# Side-chain replacements in a minibinder against a flavodoxin-like protein

The target is a flavodoxin-like domain-containing protein from Azospirillaceae.

Target sequence: MAVLIAFYSLTGTTRTVVAELARHLQADIEEIRCKRYGVSFTGWWRAAADSWRGRLPGIAPATHTARNYDLVVLAGPIWAWHPCPPLRAYVRRERADLPETALLLTHGGSAGQQSLDALQAWVGKPPKARVTITAAEMKSGTYAETVAHFAQTIRPRPPLAPVPPAHVPEVLP

Starting binder sequence: DDEFFAELFDEFFDAVDGADDDDDEDVYEAFAAVVENYKPTEESPASVLRSLLRMIFGPDFDFNR

Folding the sequences together gives this model.
């Protein structure tokens, strides 16, 4: 089973989660590249505005061909109660070529299920699995257990011993 | 409530439209004026704006870290 993880991360939270997931799934990784967002005051408000208003930014061409995989995991943060715009832009571009999907959203609040529902509707077909990971789980390290369970649902295998991340990126305080 | 925040966010989003990262001070001053116009409080505009970004991006958001 060939798995691709297509993800966007501004501050590294989702990237950390994706690195852990890729280890469990032995997946290839496509980081969605988008130049529109940054960590300045204006950058944060532009990100919020785009997500709230549904603007889809330009993203770099893909370096992995989604139709060559058996499953694509779509991952990114929730911004302003919606899946982030770069992830939505990827789905819009690749939708016709997406194989079976799984959904993973990172967030700091309670909008996780609503955003998963929205992303699923945007993809246009039911995913094999879907999950959110909260900022609290990132801080406590319990996201590793959540990721392992999510990976088991996607690719049932004998469990691997968890390997902690080599470091935590500078993405949370 | 949600409709109040939606109207406030629309004012902010209009103010940031077309701005880039080099315009931070000008964008902040525009946002601060909006905050003070909608609901003057003892809380500073900076504190209000940080709280709104935490609402948007999550409780662990820290703009200045």
């Amino acid at each position: 089973m060939a798995v691709l993880i297509a993800f966007y991360s501004l501050t590294g939270t989702t990237r950390t989660v994706v690195a852990e997931l890729a280890r469990h799934l032995q997946a290839d990784i496509e980081e969605i590249r988008c130049k529109r967002y940054g960590v300045s005051f204006t950058g944060w408000w532009r990100a919020a505005a785009d997500s709230w208003r549904g603007r889809l930014p330009g993203i770099a061409p893909a370096t992995h061909t989604a139709r060559n995989y058996d499953l694509v995991v779509l991952a990114g943060p929730i911004w302003a109660w919606h899946p982030c715009p770069p992830l939505r832009a990827y789905v819009r571009r690749e939708r016709a070529d997406l194989p079976e999907t799984a959904l993973l959203l990172t967030h700091g609040g309670s909008a996780g299920q609503q955003s998963l529902d929205a992303l699923q509707a945007w993809v246009g077909k039911p995913p094999k699995a879907r999950v959110t990971i909260t900022a609290a789980e990132m801080k406590s390290g319990t996201y590793a257990e959540t990721v392992a369970h999510f990976a088991q649902t996607i690719r049932p295998r004998p469990p691997l011993a968890p390997v902690p991340p080599a470091h935590v990126p500078e993405v949370l305080p | 409530d949600d409709e109040f925040f939606a109207e406030l966010f629309d004012e902010f989003f209009d103010a940031v439209d077309g701005a880039d990262d080099d315009d931070d001070e000008d964008v902040y001053e525009a946002f601060a004026a909006v905050v003070e116009n909608y609901k003057p409080t003892e809380e500073s505009p900076a504190s209000v704006l940080r709280s709104l970004l935490r609402m948007i991006f999550g409780p662990d958001f820290d703009f200045n870290r």

All structures are computed, and every change in binding reflects how a structure prediction model rates the variant's interface, not a measurement.

## 1. D21->N/I56->W

Against the starting binder, the first reference, D21->N/I56->W is predicted to bind far more weakly. In the reference, loop residue D21 hydrogen-bonds to target S40 and forms a salt bridge with target R46. I56, in helix 3, sits among target W45, A48, A80 and W81. The variant cannot be placed reliably. Asparagine removes a charge and tryptophan may overfill the pocket, so either could be responsible.

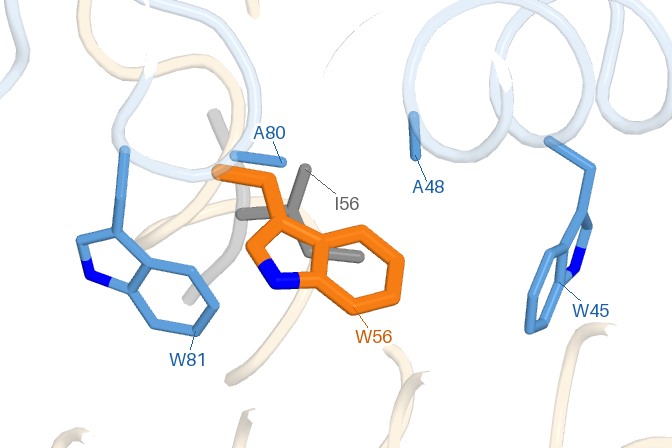
I56->W beside target W45, A48, A80 and W81, with the old side chain in gray, the new one in orange and target residues in blue. Throughout, dashed lines are the polar contacts of just the one model drawn; some don't hold up in repeat predictions, and the text doesn't count them.

## 2. D24->A/Y28->M

D24->A/Y28->M comes out far behind in the prediction. Both original residues, in helix 2, rest against target F41, and D24 also hydrogen-bonds to target T42 and the backbone of F41 and T42. Alanine cannot make these side-chain bonds, and methionine gives up an aromatic ring. Either loss may explain why no dependable binding mode emerges.

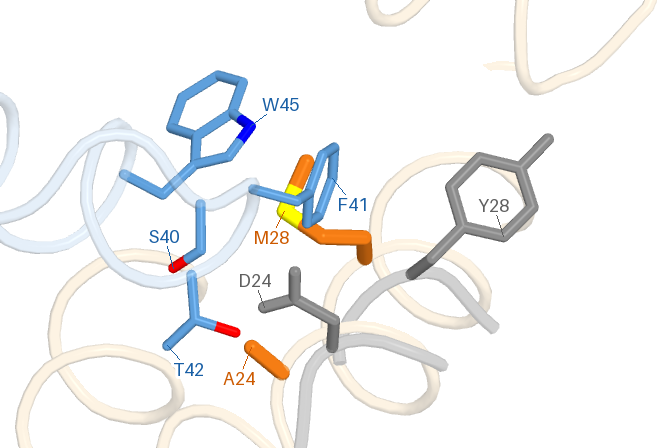
D24->A/Y28->M, overlaid on the reference pose, near target S40, F41, T42 and W45.

## 3. F31->M

F31->M is predicted to strengthen binding greatly, and this design becomes the reference. Methionine at this helix 2 position touches target F41 and W45, just as phenylalanine does. The partners alone therefore do not explain the gain, although a slimmer, flexible side chain may fit better against the two rings.

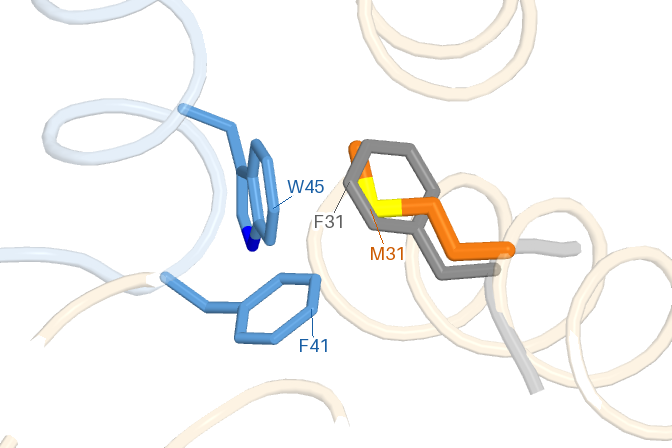
F31->M with target F41 and W45.

## 4. D10->E/A19->L

The pair D10->E/A19->L is expected to hurt binding badly. In helix 1, E10 keeps the salt bridge to target R53 and trades a backbone hydrogen bond with it for a hydrogen bond to target W52. In the loop, L19 loses the backbone hydrogen bond that alanine makes to target R46, and binder V16 loses contact with target T42 and R46. A disturbed loop may outweigh the new contacts, which include a salt bridge from binder D22 to target R46.

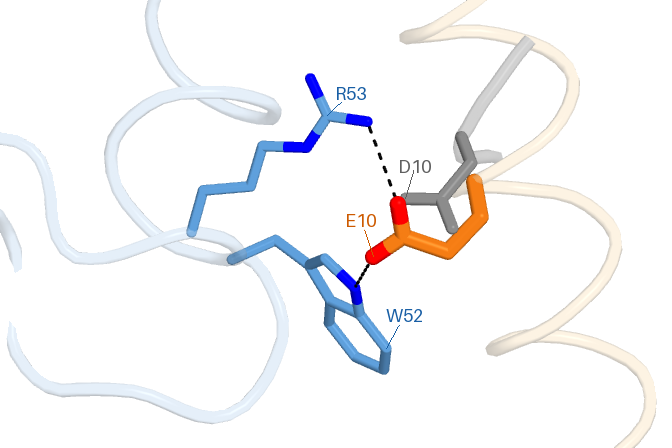
D10->E with target W52 and R53.

## 5. V16->T/G58->S

V16->T/G58->S is far inferior by the score. V16, in helix 1, lies against target T42, W45 and R46, whereas loop residue G58 only grazes target G108. The variant's position is uncertain. Threonine brings a hydroxyl into a packed site and serine restricts the backbone more than glycine, but their effects cannot be separated.

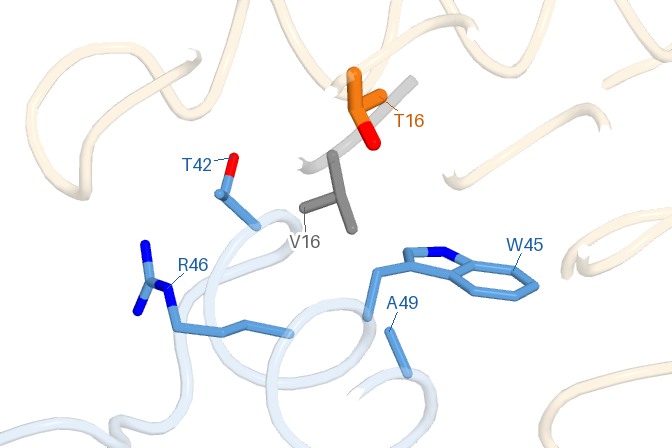
V16->T, overlaid on the reference pose, near target T42, W45, R46 and A49.

## 6. L53->P

With L53->P, the binder is predicted to bind much more weakly. Leucine contacts target W44 and W45 from helix 3, and the proline variant yields no reliable complex. Proline offers less nonpolar reach and lacks the amide hydrogen that helices rely on, so it probably damages both the contact and the helix.

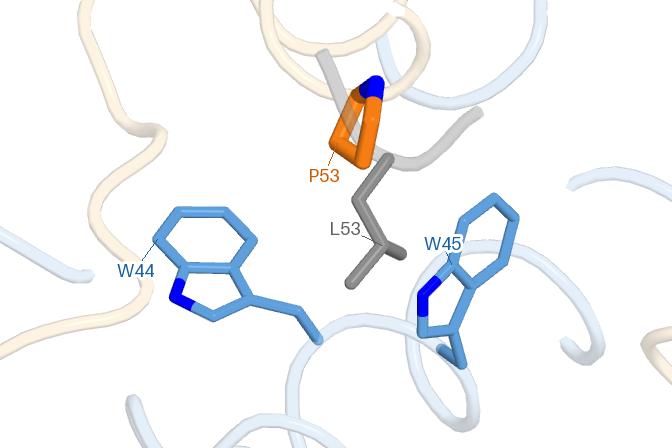
L53->P with target W44 and W45.

## 7. I56->K

I56->K is predicted to weaken binding sharply. Isoleucine fills the pocket lined by target W45, A48, A80 and W81, while its backbone hydrogen-bonds to that of A80. With lysine, the model finds no convincing placement, plausibly because burying a charge among these nonpolar groups is costly.

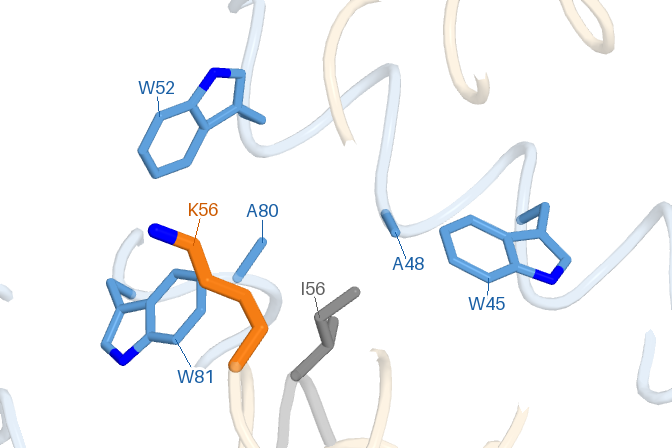
I56->K, overlaid on the reference pose, near target W45, A48, W52, A80 and W81.

## 8. D20->P/N64->R

D20->P/N64->R comes out behind in the prediction. Both loop positions are peripheral: D20 brushes target T42 and R46, P20 brushes only R46, and R64 gains a glancing contact with target V39. Elsewhere, binder D21 loses its hold on target S40, and binder I56 loses its backbone bond to target A80. Proline may reshape the loop around D21, though its effect is not isolated.

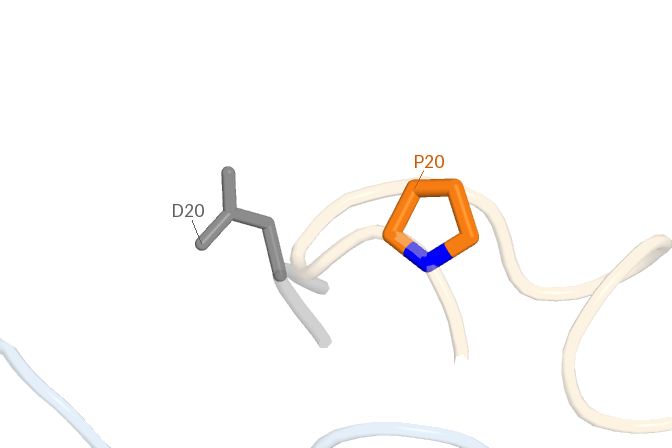
D20->P, with the reference binder overlaid on the new pose and no target residue near enough to draw.

## 9. F9->L/M31->R

A large loss of binding is predicted for F9->L/M31->R. In the reference, F9 of helix 1 meets target W81, and binder M31 meets target F41 and W45. The variant has no well-defined pose. Arginine puts a charge into a nonpolar cluster and leucine may fall short of W81, so both could contribute.

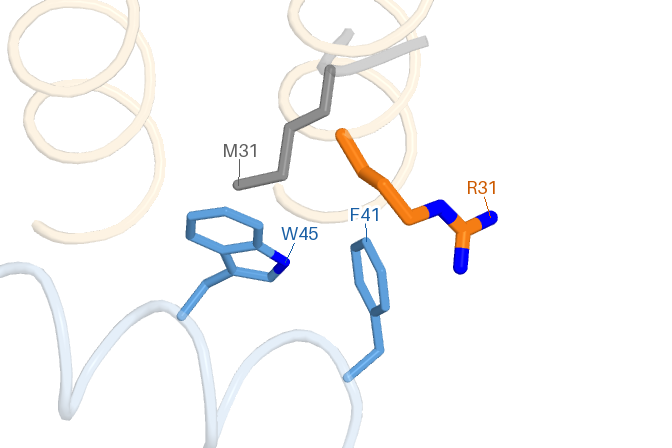
M31->R, overlaid on the reference pose, near target F41 and W45.

## 10. D60->M

The single replacement D60->M is expected to hurt severely. D60 lies in the loop after helix 3 and touches target A135, and the variant cannot be positioned with confidence. That modest contact does not explain so large an effect. The aspartate may support the loop's shape or provide a useful charge.

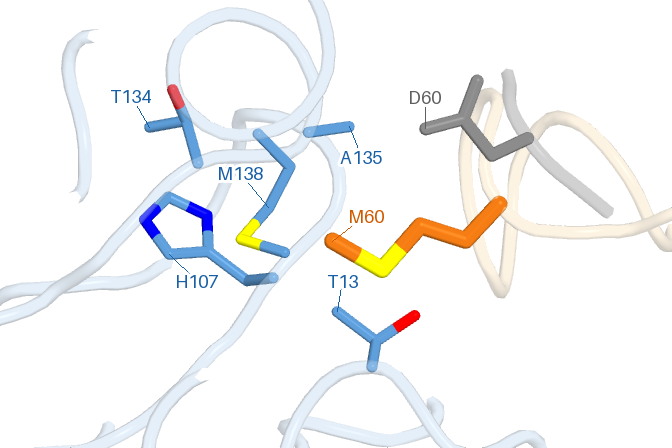
D60->M with target T13, H107, T134, A135 and M138.

## 11. F13->W/I56->E

F13->W/I56->E falls far behind the reference in the prediction. F13, in helix 1, fits against target W45, A48, A49, W52 and R53, next to the pocket holding binder I56. No trustworthy arrangement is found for the variant. Glutamate, like lysine, probably suits that nonpolar pocket poorly, which leaves the tolerance for tryptophan at position 13 unknown.

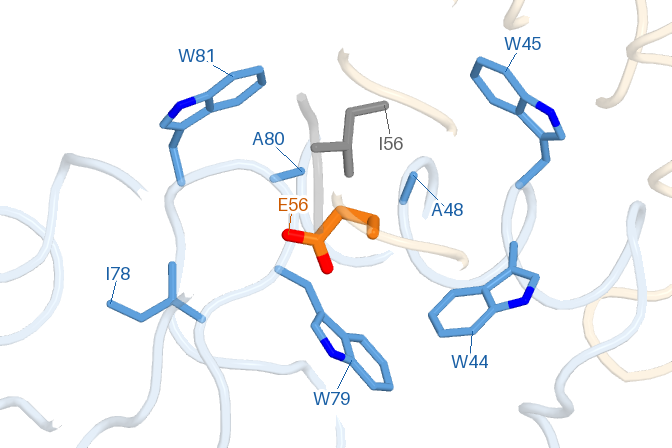
I56->E, overlaid on the reference pose, near target residues including W45, A48, A80 and W81.

## 12. D10->E/F12->L

D10->E/F12->L is predicted to bind more tightly and becomes the reference. E10 retains both the salt bridge and the backbone hydrogen bond to target R53 and adds a hydrogen bond to target W52, presumably through its longer reach. L12 takes over the contact of phenylalanine with target W45. A few contacts lapse, including that of binder F13 with target R53. Neither replacement can be credited alone, but the result casts suspicion on A19->L in design 4.

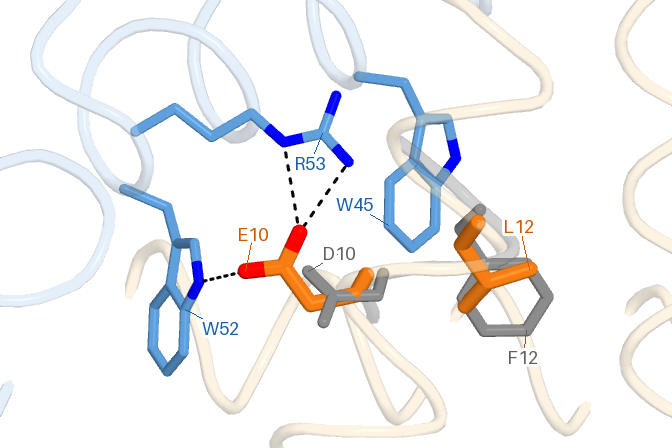
D10->E/F12->L with target W45, W52 and R53.

## 13. E7->R/D62->H

E7->R/D62->H is superior by the score and is carried forward as the reference. Neither position 7 in helix 1 nor position 62 in the last loop holds a lasting contact with the target, before or after, and binder M55 loses its contact with target W81. The contacts do not account for the gain. Reducing the binder's considerable negative charge is one possible cause.

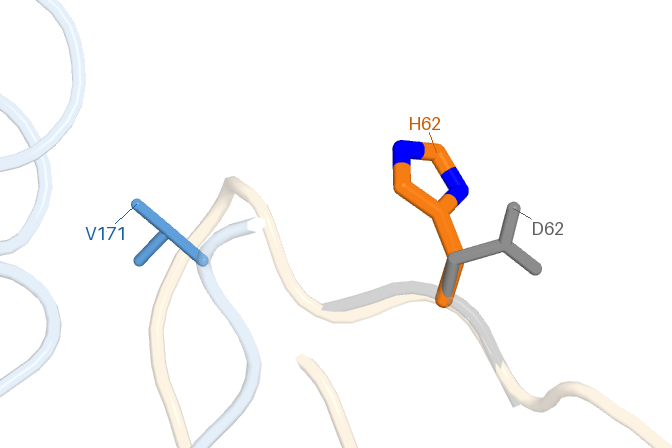
D62->H with target V171.

## 14. S44->G/F61->V

S44->G/F61->V is predicted to weaken binding. Binder loop position 44 has no stable target contact in either form, and V61 still meets target W44, as F61 does. Helix 3 gains some contacts, while binder D21 no longer rests against target S40. Valine may cover the tryptophan less well, or glycine may loosen the binder's fold.

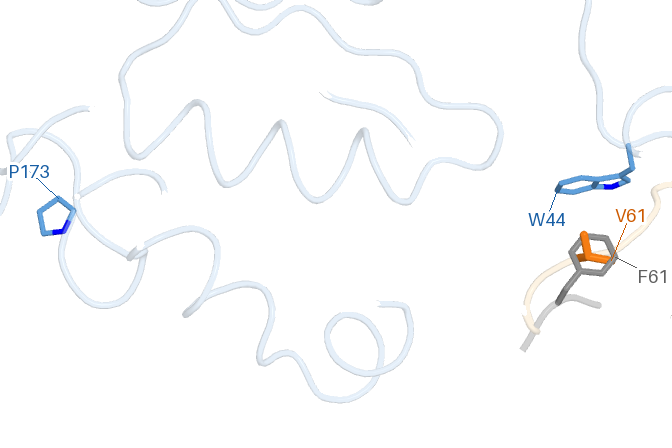
F61->V with target W44 and P173.

## 15. G18->E/Y28->Q

The design with G18->E/Y28->Q is predicted to bind far more weakly. Loop residue G18 has no persistent target partner, whereas Y28 lies against target F41. The variant's binding mode is unresolved. This design and design 2 both remove the tyrosine, suggesting that its ring matters, although the loop may also need glycine's flexibility.

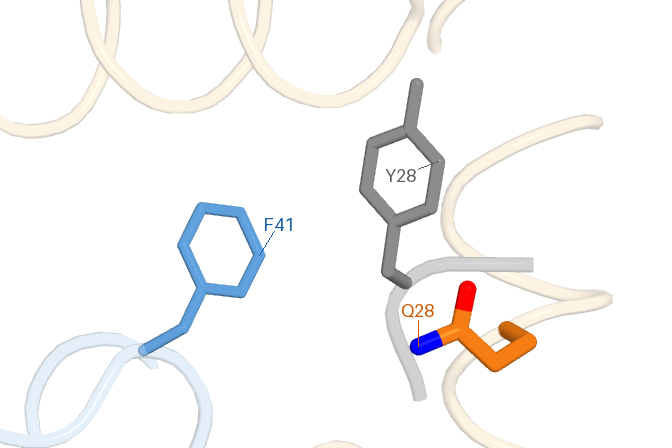
Y28->Q with target F41.

## 16. A6->L/F63->L

A6->L/F63->L is inferior by the score. In helix 1, L6 turns a marginal contact with target W52 into a firm one. Near the binder's end, however, F63 spans target S40, F41 and W44, while L63 reaches only F41. Binder V16 and A19 also lose their contacts with target R46. These losses seem to outweigh the added packing and a new salt bridge from binder D17 to target R53.

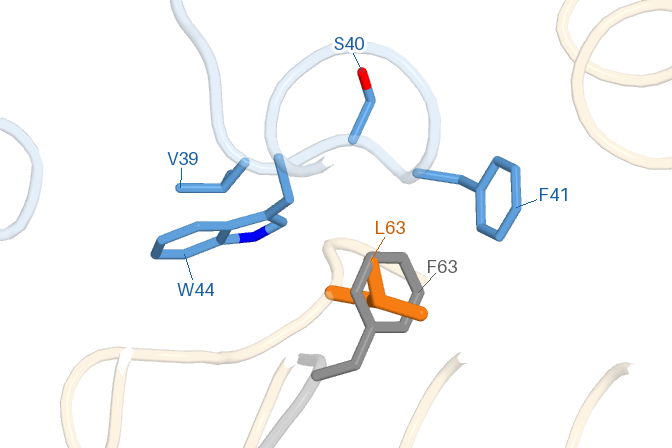
F63->L with target V39, S40, F41 and W44.

## 17. A19->L/F61->V

A19->L/F61->V is expected to hurt binding, so the reference stands. As in design 4, L19 loses the backbone hydrogen bond to target R46, and binder V16 parts from target T42 and R46. Binder D21 also loses its hydrogen bond to target S40. V61 keeps a contact with target W44, and gains in helices 1 and 3 apparently do not compensate. Each replacement appears in an earlier unfavorable pair, but neither is tested alone.

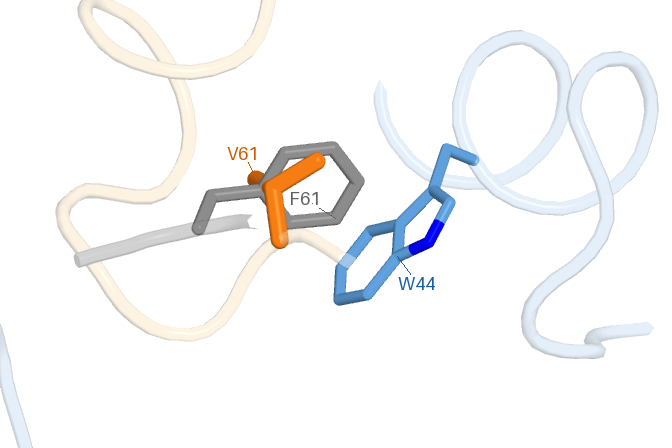
F61->V near target W44, with the reference binder overlaid on the new pose.

## The best design and what the target favors

Design 13 is the best overall. It carries E7->R/D10->E/F12->L/F31->M/D62->H and is predicted to bind far more tightly than the starting binder.

Final sequence: DDEFFARLFEELFDAVDGADDDDDEDVYEAMAAVVENYKPTEESPASVLRSLLRMIFGPDFHFNR

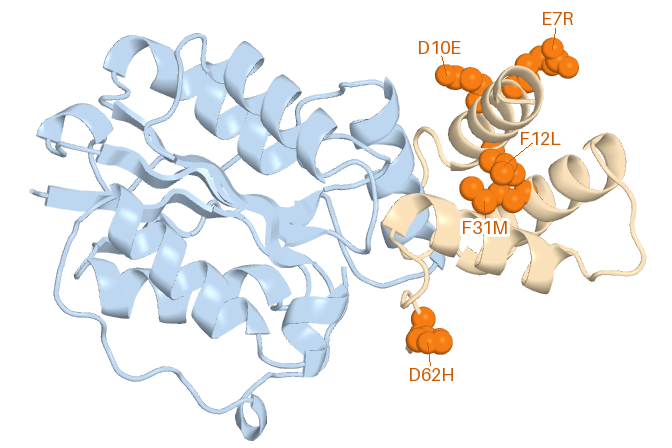
The final complex, with the target in pale blue, the binder in pale orange and side chains that differ from the start as orange spheres.

The predictions favor a nonpolar face fitted around target F41, W44, W45, W52 and W81. Binder L12, F13, V16, L49, L52 and L53 surround W45, while V27 and Y28 cover F41, F9 meets W81, and F57, F61 and F63 cover W44. The clearest preferences, from single replacements, are methionine over phenylalanine at binder position 31, leucine over proline at 53, isoleucine over lysine at 56 and aspartate over methionine at 60.

Around this face, the favored design uses acidic side chains: E10 and D14 pair with target R53, D21 with target S40 and R46, D24 with target T42, and D60 with target K139. The predictions argue against proline in helix 3 and charge at binder position 56. On the less certain evidence of paired replacements, they also disfavor extra bulk at 56, charge at 31, a polar group at 16, loss of the aromatic rings at 28, 61 and 63, and changes to the binder loop from G18 to D21.